The target is a metal-sulfur cluster biosynthetic enzyme.

Target sequence: MITKEDVLKAIEDVKHPAIDLSLVELGIVKTVEVENNKVKIIFAFPFPNIPIADMLINSIKQPIIGLGAEYEDSIVMMTEEEKQRFLMLEQSAWKGM

Starting minibinder sequence: GQESEASKEARIERLYREVMAKFLRLLRLAEGVGDADPALVRQIEREMRELADRYMAELRAIQ

In silico complex, binder last:
Amino acid sequence: MITKEDVLKAIEDVKHPAIDLSLVELGIVKTVEVENNKVKIIFAFPFPNIPIADMLINSIKQPIIGLGAEYEDSIVMMTEEEKQRFLMLEQSAWKGM
Amino acid sequence: GQESEASKEARIERLYREVMAKFLRLLRLAEGVGDADPALVRQIEREMRELADRYMAELRAIQ
């Protein structure tokens, strides 16, 4: 039985490649829903058509599939509040890579 | 200053996308097996740094 705690432990330390914070901390992973053996992730992005979006999504998807979960996801745009928080966090933790 | 909020957001969005495009290109070159031209990598790194500096400056100006 896969729990929400199992999923969160698998992904909570997955970091953004250019920002020294996790995808969970940045709000890019917006919600994690677990029911039975199915995991649904809602991703949120600050802008449309982010070039690295697929790479970010795969970095979350792969650990979850590794738990043996049935996986699905969807993408939404960040709200204005979420976007402003993301931009502030990005500024403070930018790696300059 | 007569610049609209929509104009400022569009500029920030464009710069972010450009930085991420350069970053993706660097990641792809790093994943490539052993043949990335070092001069090309350095050029892209310079361009990304310049774009990132402009992007960060825009973020600071929002405050």

Every structure and binding outcome described here is a computational prediction, not a measurement.

## Variant 1: A30K

In the starting design, which serves as the first reference, A30 sits on helix 1 and makes no stable contact with the target. When A30K is applied, binding is predicted to weaken. The lysine only grazes target M97. Elsewhere, binder I12, Y55 and Q63 pick up contacts, while binder L24 loses target P51. These shifts do not clearly explain the decline, and A30 stays.

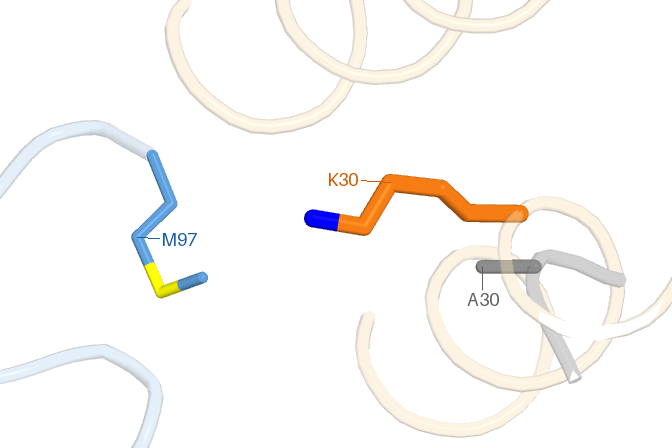
A30K near target M97, with the old side chain in gray, the new one in orange and the target in blue. Only one of the repeated predictions is pictured each time, with dashes for its possible hydrogen bonds; the discussion ignores those that don't recur across predictions.

## Variant 2: E13S

Binder E13, on helix 1, lies against target F47. Relative to the reference, E13S reduces predicted binding. Serine still reaches F47, and binder R17 adds a contact with target N49, but the short side chain probably covers the aromatic ring less well than the methylene groups of glutamate. The mutation is dropped.

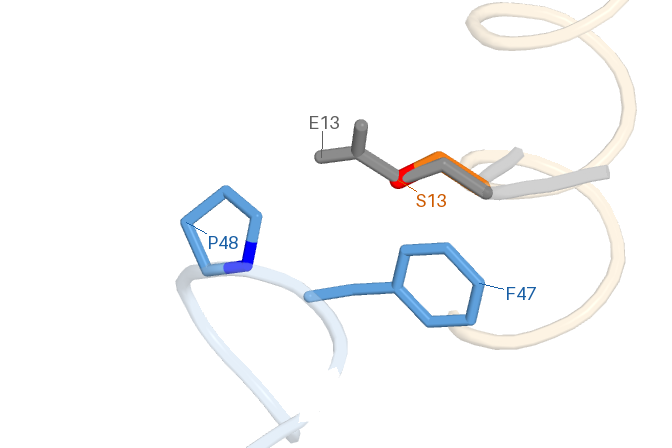
E13S beside target F47 and P48.

## Variant 3: E13F

E13F puts an aromatic ring in place of the same glutamate next to target F47. The computed consequence is greatly weakened binding. The binder cannot be reliably placed on the target, so there are no new contacts to interpret. A rigid phenyl ring may be too bulky for this spot. The reference keeps E13.

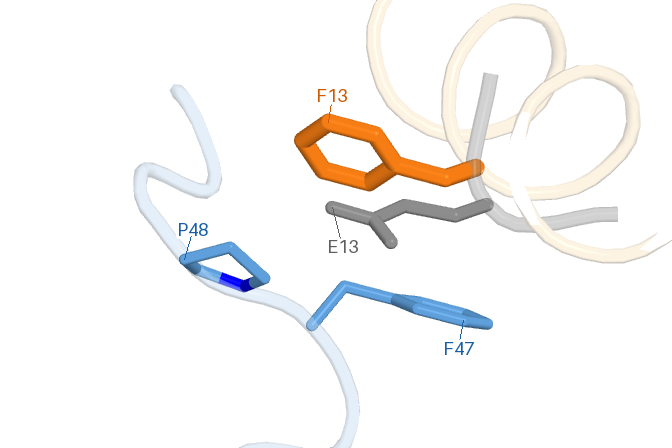
E13F shown with target F47 and P48.

## Variant 4: L59M

On helix 2, binder L59 rests against L87 and Q91 of a target helix. L59M seems to diminish modelled affinity sharply, and no dependable bound arrangement emerges. Both residues are hydrophobic, so the difference may lie in shape and flexibility: leucine is compact and branched, whereas methionine has more freedom to lose on binding. Leucine stays.

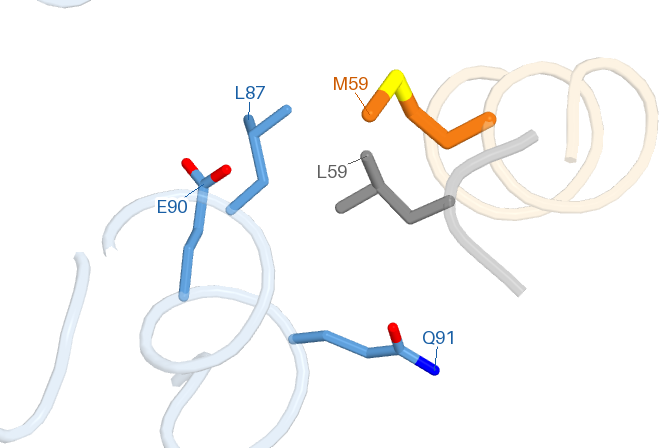
L59M laid onto the earlier design's pose, with target L87, E90 and Q91.

## Variant 5: A21V

Binder A21, on helix 1, touches target P51. Swapped into the reference, A21V impairs predicted binding. Valine keeps the proline contact, and binder E13 gains one with target P48, so the contacts alone do not account for the loss. Valine's β-branch suits a helix less well than alanine does and may also crowd the target loop. A21 is retained.

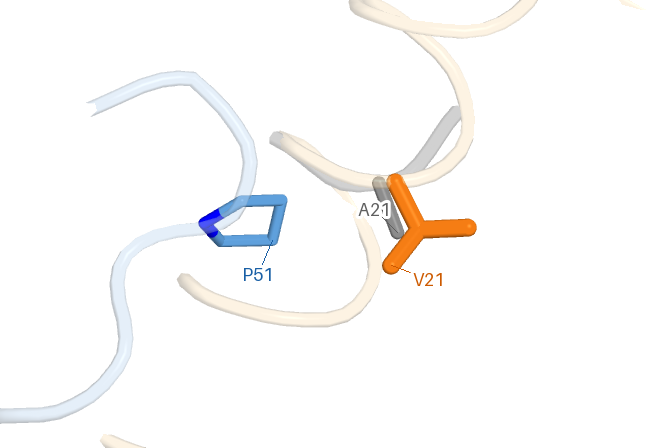
A21V next to target P51.

## Variant 6: Y16A

Binder Y16 extends from helix 1 to touch both the target loop, at F47 and I50, and the target helix, at F86 and E90. With Y16A applied, binding is expected to weaken severely. The prediction no longer settles on a trustworthy complex. A methyl group presumably leaves a cavity where the ring bridges these two parts of the target. The variant is discarded.

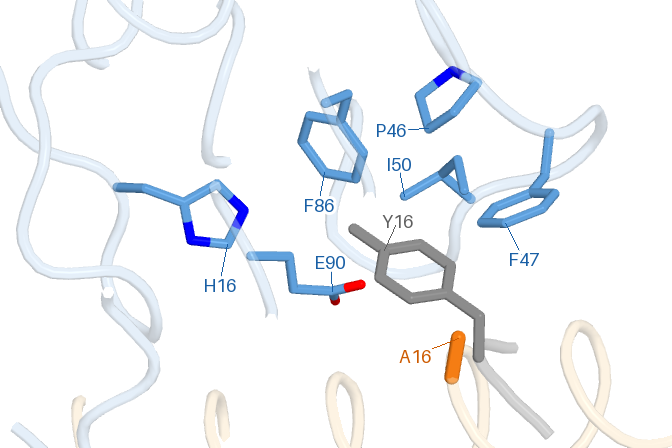
Y16A among target H16, P46, F47, I50, F86 and E90.

## Variant 7: A52G

Binder A52, on helix 2, presents its methyl group to target W94. What A52G does to modelled binding is improve it. Glycine itself hardly meets W94, but the interface rearranges. Binder I12 gains target F47 and L87, and binder Y16 gains target P46. Binder V19, L24 and L59 lose target W94, P51 and L87, respectively.

Glycine usually destabilizes a helix, so the extra room beside the tryptophan may repay that cost by letting the binder seat differently. The A52G variant becomes the reference.

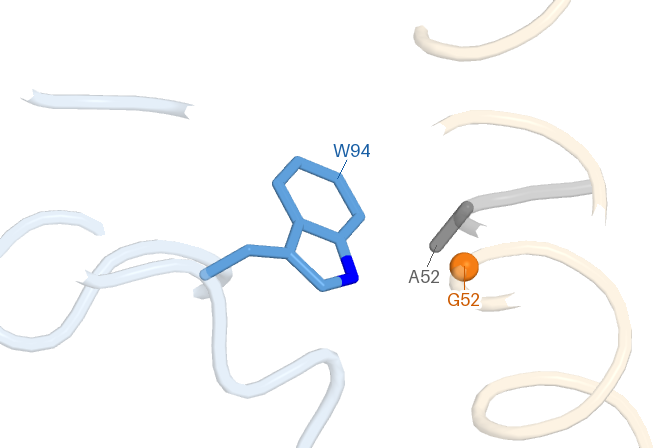
A52G beside target W94, with the old binder laid onto the new pose.

## Variant 8: D53E

Binder D53, the next residue on helix 2, has no lasting contact with the target. The predicted consequence of D53E is essentially preserved binding. Glutamate does not engage the target either, and keeping the charge while adding a methylene probably changes little at the interface. The reference retains D53.

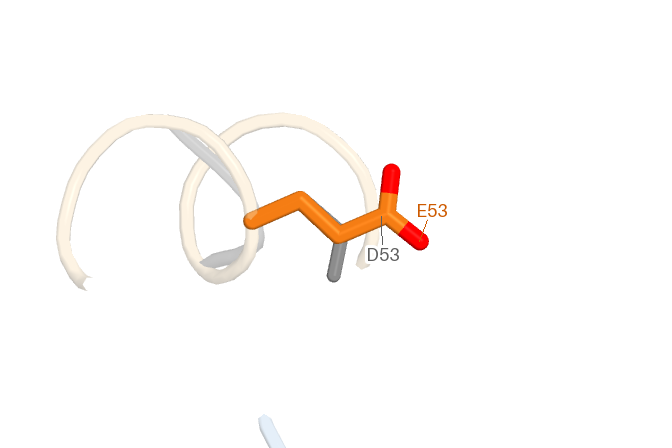
D53E, with no target residue near enough to be drawn.

## Variant 9: E45Y

Binder E45, on helix 2, just brushes target M97. In the model, E45Y seems to diminish affinity greatly. The tyrosine lies against M97 and hydrogen-bonds to its backbone, while binder V19, M20 and L24 gain target W94, H16 and P51, respectively. However, the contacts that binder I12 and Y16 acquire with A52G disappear.

The ring may pull the binder out of a better seating, in which case an attractive local interaction costs more than it gives. E45 stays.

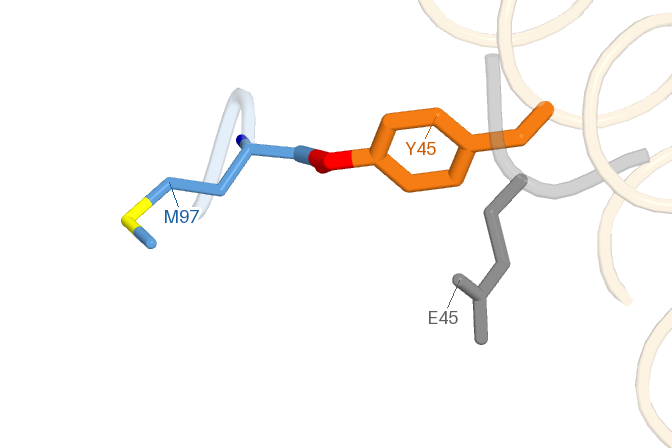
E45Y beside target M97, with the old binder laid onto the new pose.

## Variant 10: R17I

Binder R17, on helix 1, hydrogen-bonds to the backbone of target P48 and leans on target P51. Introduced into the reference, R17I impairs computed binding. Isoleucine keeps P51, which binder L24 also regains, but its side chain cannot make the hydrogen bond. Binder I12 and Y16 also lose target F47 and P46, respectively. In this background the new packing apparently fails to offset the losses, and R17 remains.

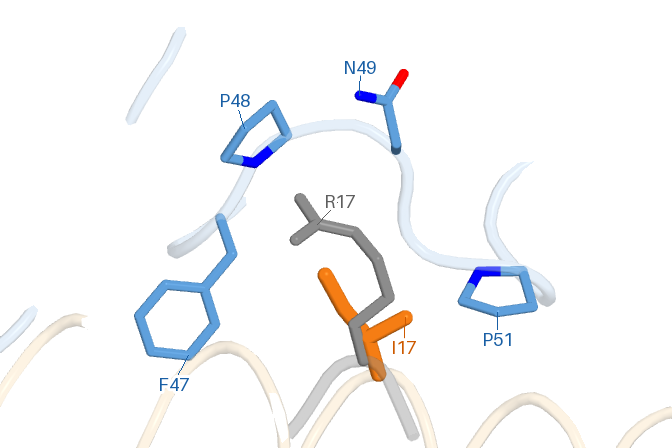
R17I with target F47, P48, N49 and P51.

## Variant 11: F23D

Binder F23, on helix 1, covers P17 and A18 in another target loop. When F23D is applied, the predicted hold on the target weakens drastically. Aspartate touches only P17. Binder V19 regains target W94, but binder I12 and Y16 lose target L87 and P46, respectively. A carboxylate on this nonpolar patch probably sheds water without finding a polar partner. The mutation is not kept.

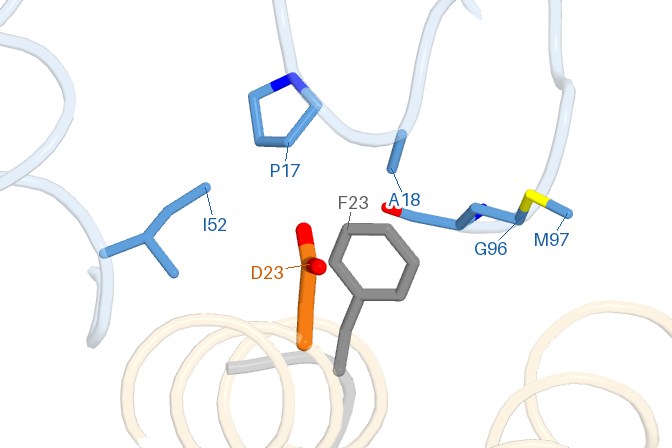
F23D with target P17, A18, I52, G96 and M97.

## Variant 12: M56F

Binder M56, on helix 2, contacts target Q91 and W94. Compared with the reference, the M56F variant improves predicted binding. Phenylalanine keeps both partners and adds target E90, to which binder Y16 now hydrogen-bonds. Binder E13 and R17 gain target P48 and N49, respectively, and binder E9 no longer sits near the like charge of target E80. Binder I12 gives up target L87, and binder Y16 gives up target P46.

The flat, rigid ring likely fills the space beside W94 better than methionine. M56F joins A52G in the reference.

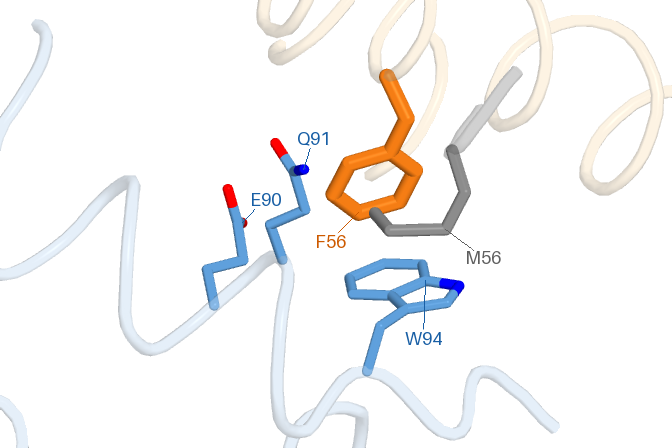
M56F against target E90, Q91 and W94.

## Variant 13: L59M

In the current reference, binder L59 lies a helical turn from F56 and touches target L87. The modelled consequence of L59M here is weakened binding, though less severely than in the starting design. Methionine still meets L87, so no lost contact explains the result. Both backgrounds suggest a preference for leucine's shape, and L59 stays.

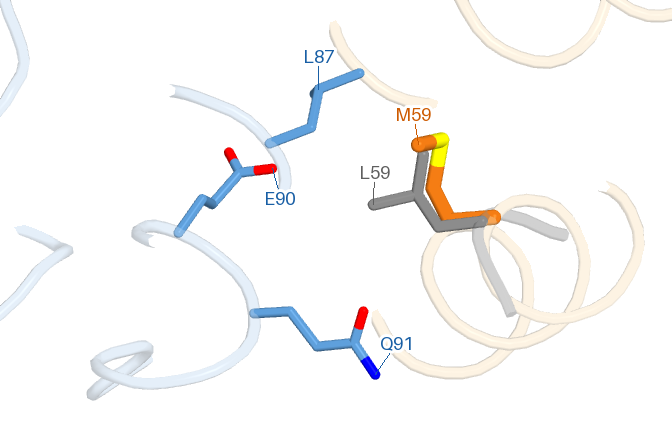
L59M with target L87, E90 and Q91.

## Variant 14: F23L

Binder F23 now contacts target P17, A18, I52 and M97. F23L seems to enhance predicted affinity. Leucine holds all the same partners, and binder L27, a turn further along helix 1, gains target P17. Taken with F23D, this suggests that the patch needs a hydrophobic group but not a ring, and that a smaller one lets its neighbors approach. The reference now carries F23L, A52G and M56F.

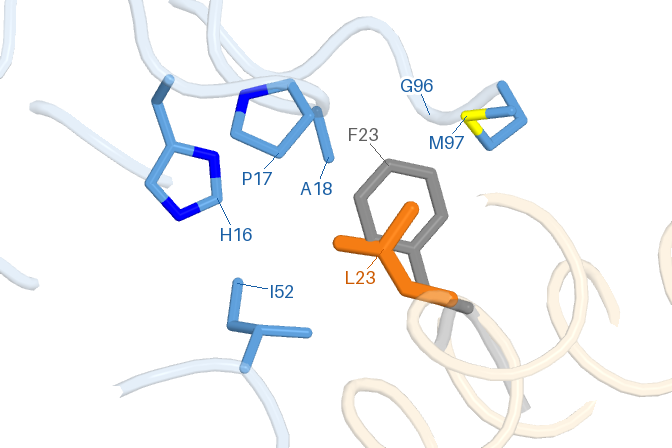
F23L among target H16, P17, A18, I52, G96 and M97.

## Variant 15: F56Y

Binder F56 sits against target E90, Q91 and W94, and F56Y adds a hydroxyl to its ring. Swapped into the reference, the change impairs modelled binding. Tyrosine touches the same residues, but binder Y16 loses its packing against E90. The hydroxyl may be costly to bury or may nudge that glutamate aside. Phenylalanine is kept.

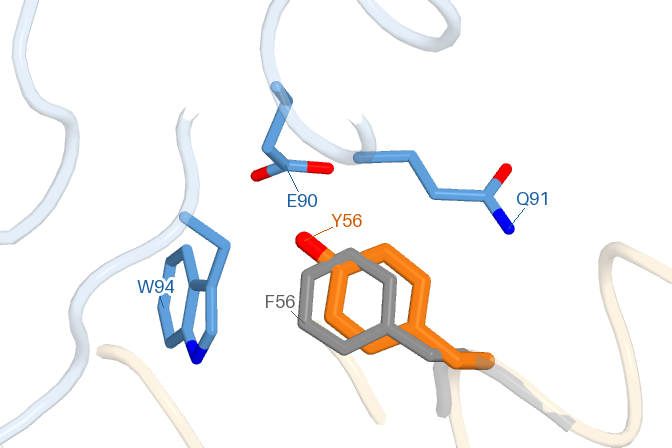
F56Y beside target E90, Q91 and W94.

## Variant 16: E13I

Binder E13 touches target F47 and P48 in this reference. With E13I applied, binding is expected to persist about unchanged. Isoleucine contacts only F47, and the hydrogen bond from binder R17 moves from the backbone of target P48 to that of N49. Alongside the serine and phenylalanine results in the starting design, this suggests that medium size matters more here than charge. E13 stays.

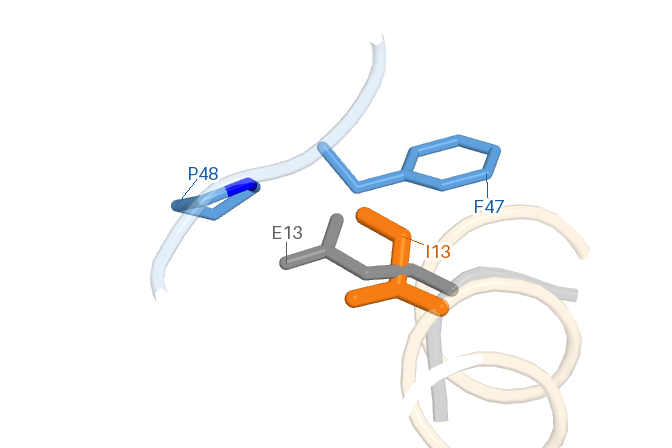
E13I next to target F47 and P48.

## Variant 17: F56M

F56M restores the original methionine where the binder's ring meets target E90, Q91 and W94. Its effect on computed binding is to reduce it. Methionine loses E90, as does the hydrogen bond from binder Y16, and binder E9 is again close to target E80. Binder E13 and M20 also lose contacts, while binder Y55 and L59 gain some. Much of this mirrors M56F, suggesting that the ring still matters with L23 present. The reference keeps F56.

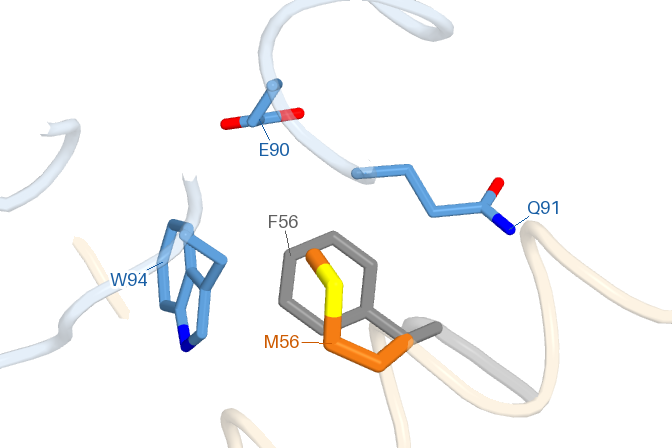
F56M with target E90, Q91 and W94.

## Variant 18: R28E

Binder R28, on helix 1, makes only glancing contact with target M55. The predicted consequence of the charge reversal R28E is roughly preserved binding. Glutamate forms no persistent contact, so the position is probably too peripheral for its charge to matter. The mutation is not carried forward.

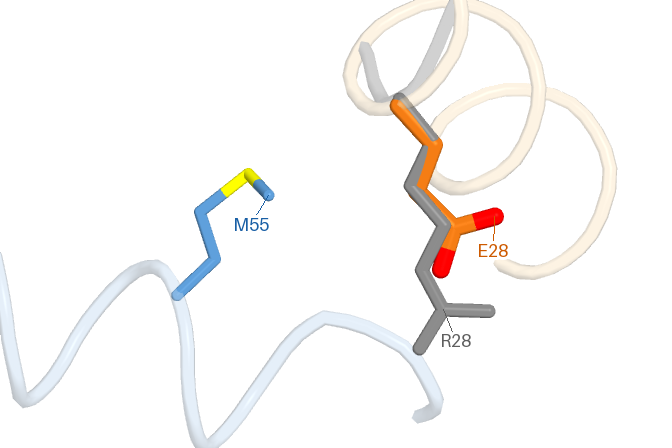
R28E near target M55.

## Variant 19: R17I

Binder R17 hydrogen-bonds to the backbone of target P48 and now lies along both N49 and P51 of that loop. In this background, R17I seems to leave modelled affinity about intact. Isoleucine contacts target I50 and P51, while binder E13 loses target P48. The nonpolar contact with I50, absent in variant 10, may make up for the missing hydrogen bond. R17 is retained.

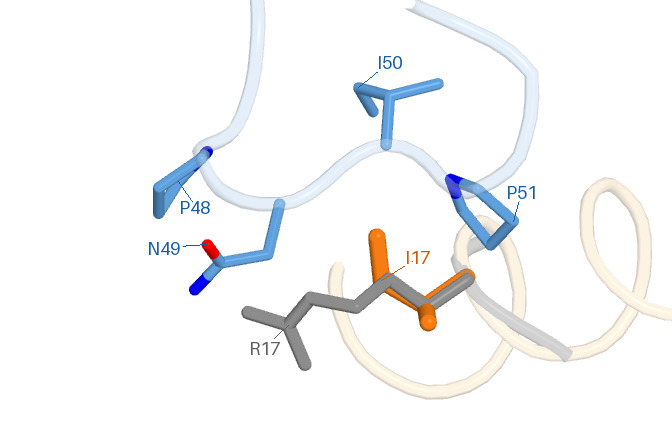
R17I with target P48, N49, I50 and P51.

## The final design and what the target favors

The best design is variant 14, which combines F23L, A52G and M56F. It is predicted to bind far better than the starting design, and its interface is modelled with confidence.

Final sequence: GQESEASKEARIERLYREVMAKLLRLLRLAEGVGDADPALVRQIEREMRELGDRYFAELRAIQ

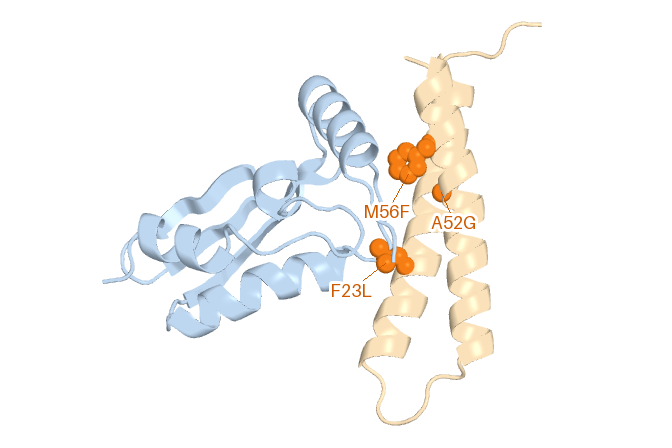
The final complex, with the target in pale blue, the binder in pale orange and the side chains that differ from the start as orange spheres.

The predictions favor a largely hydrophobic face with closely fitted side chains. On binder helix 1, they favor tyrosine at 16 to bridge target F47, I50, F86 and E90, and leucine at 23 for target P17, A18, I52 and M97. Position 13 does best with a medium-sized residue against target F47, and position 21 prefers alanine to valine against target P51. Arginine at 17 supplies a hydrogen bond to the target backbone, and isoleucine matches it only in the final background.

On binder helix 2, the favored set is glycine at 52 near target W94, phenylalanine at 56 against target E90, Q91 and W94, and leucine at 59 against target L87. Binder V19, M20, L24, L26, L27 and M48 complete the nonpolar face. Binder E9 forms a salt bridge with target K83, and binder Y55 hydrogen-bonds to target E90. No variant tests these supporting positions.

The predictions argue against cutting the binder's Y16 back to alanine, placing an acid at 23, using serine or phenylalanine at 13, adding a hydroxyl to the ring at 56, or using methionine at 56 or 59. Mutations outside the main contact patch, at 28, 30, 45 and 53, bring no predicted gain, and lysine at 30 and especially tyrosine at 45 are disfavored despite reaching the target.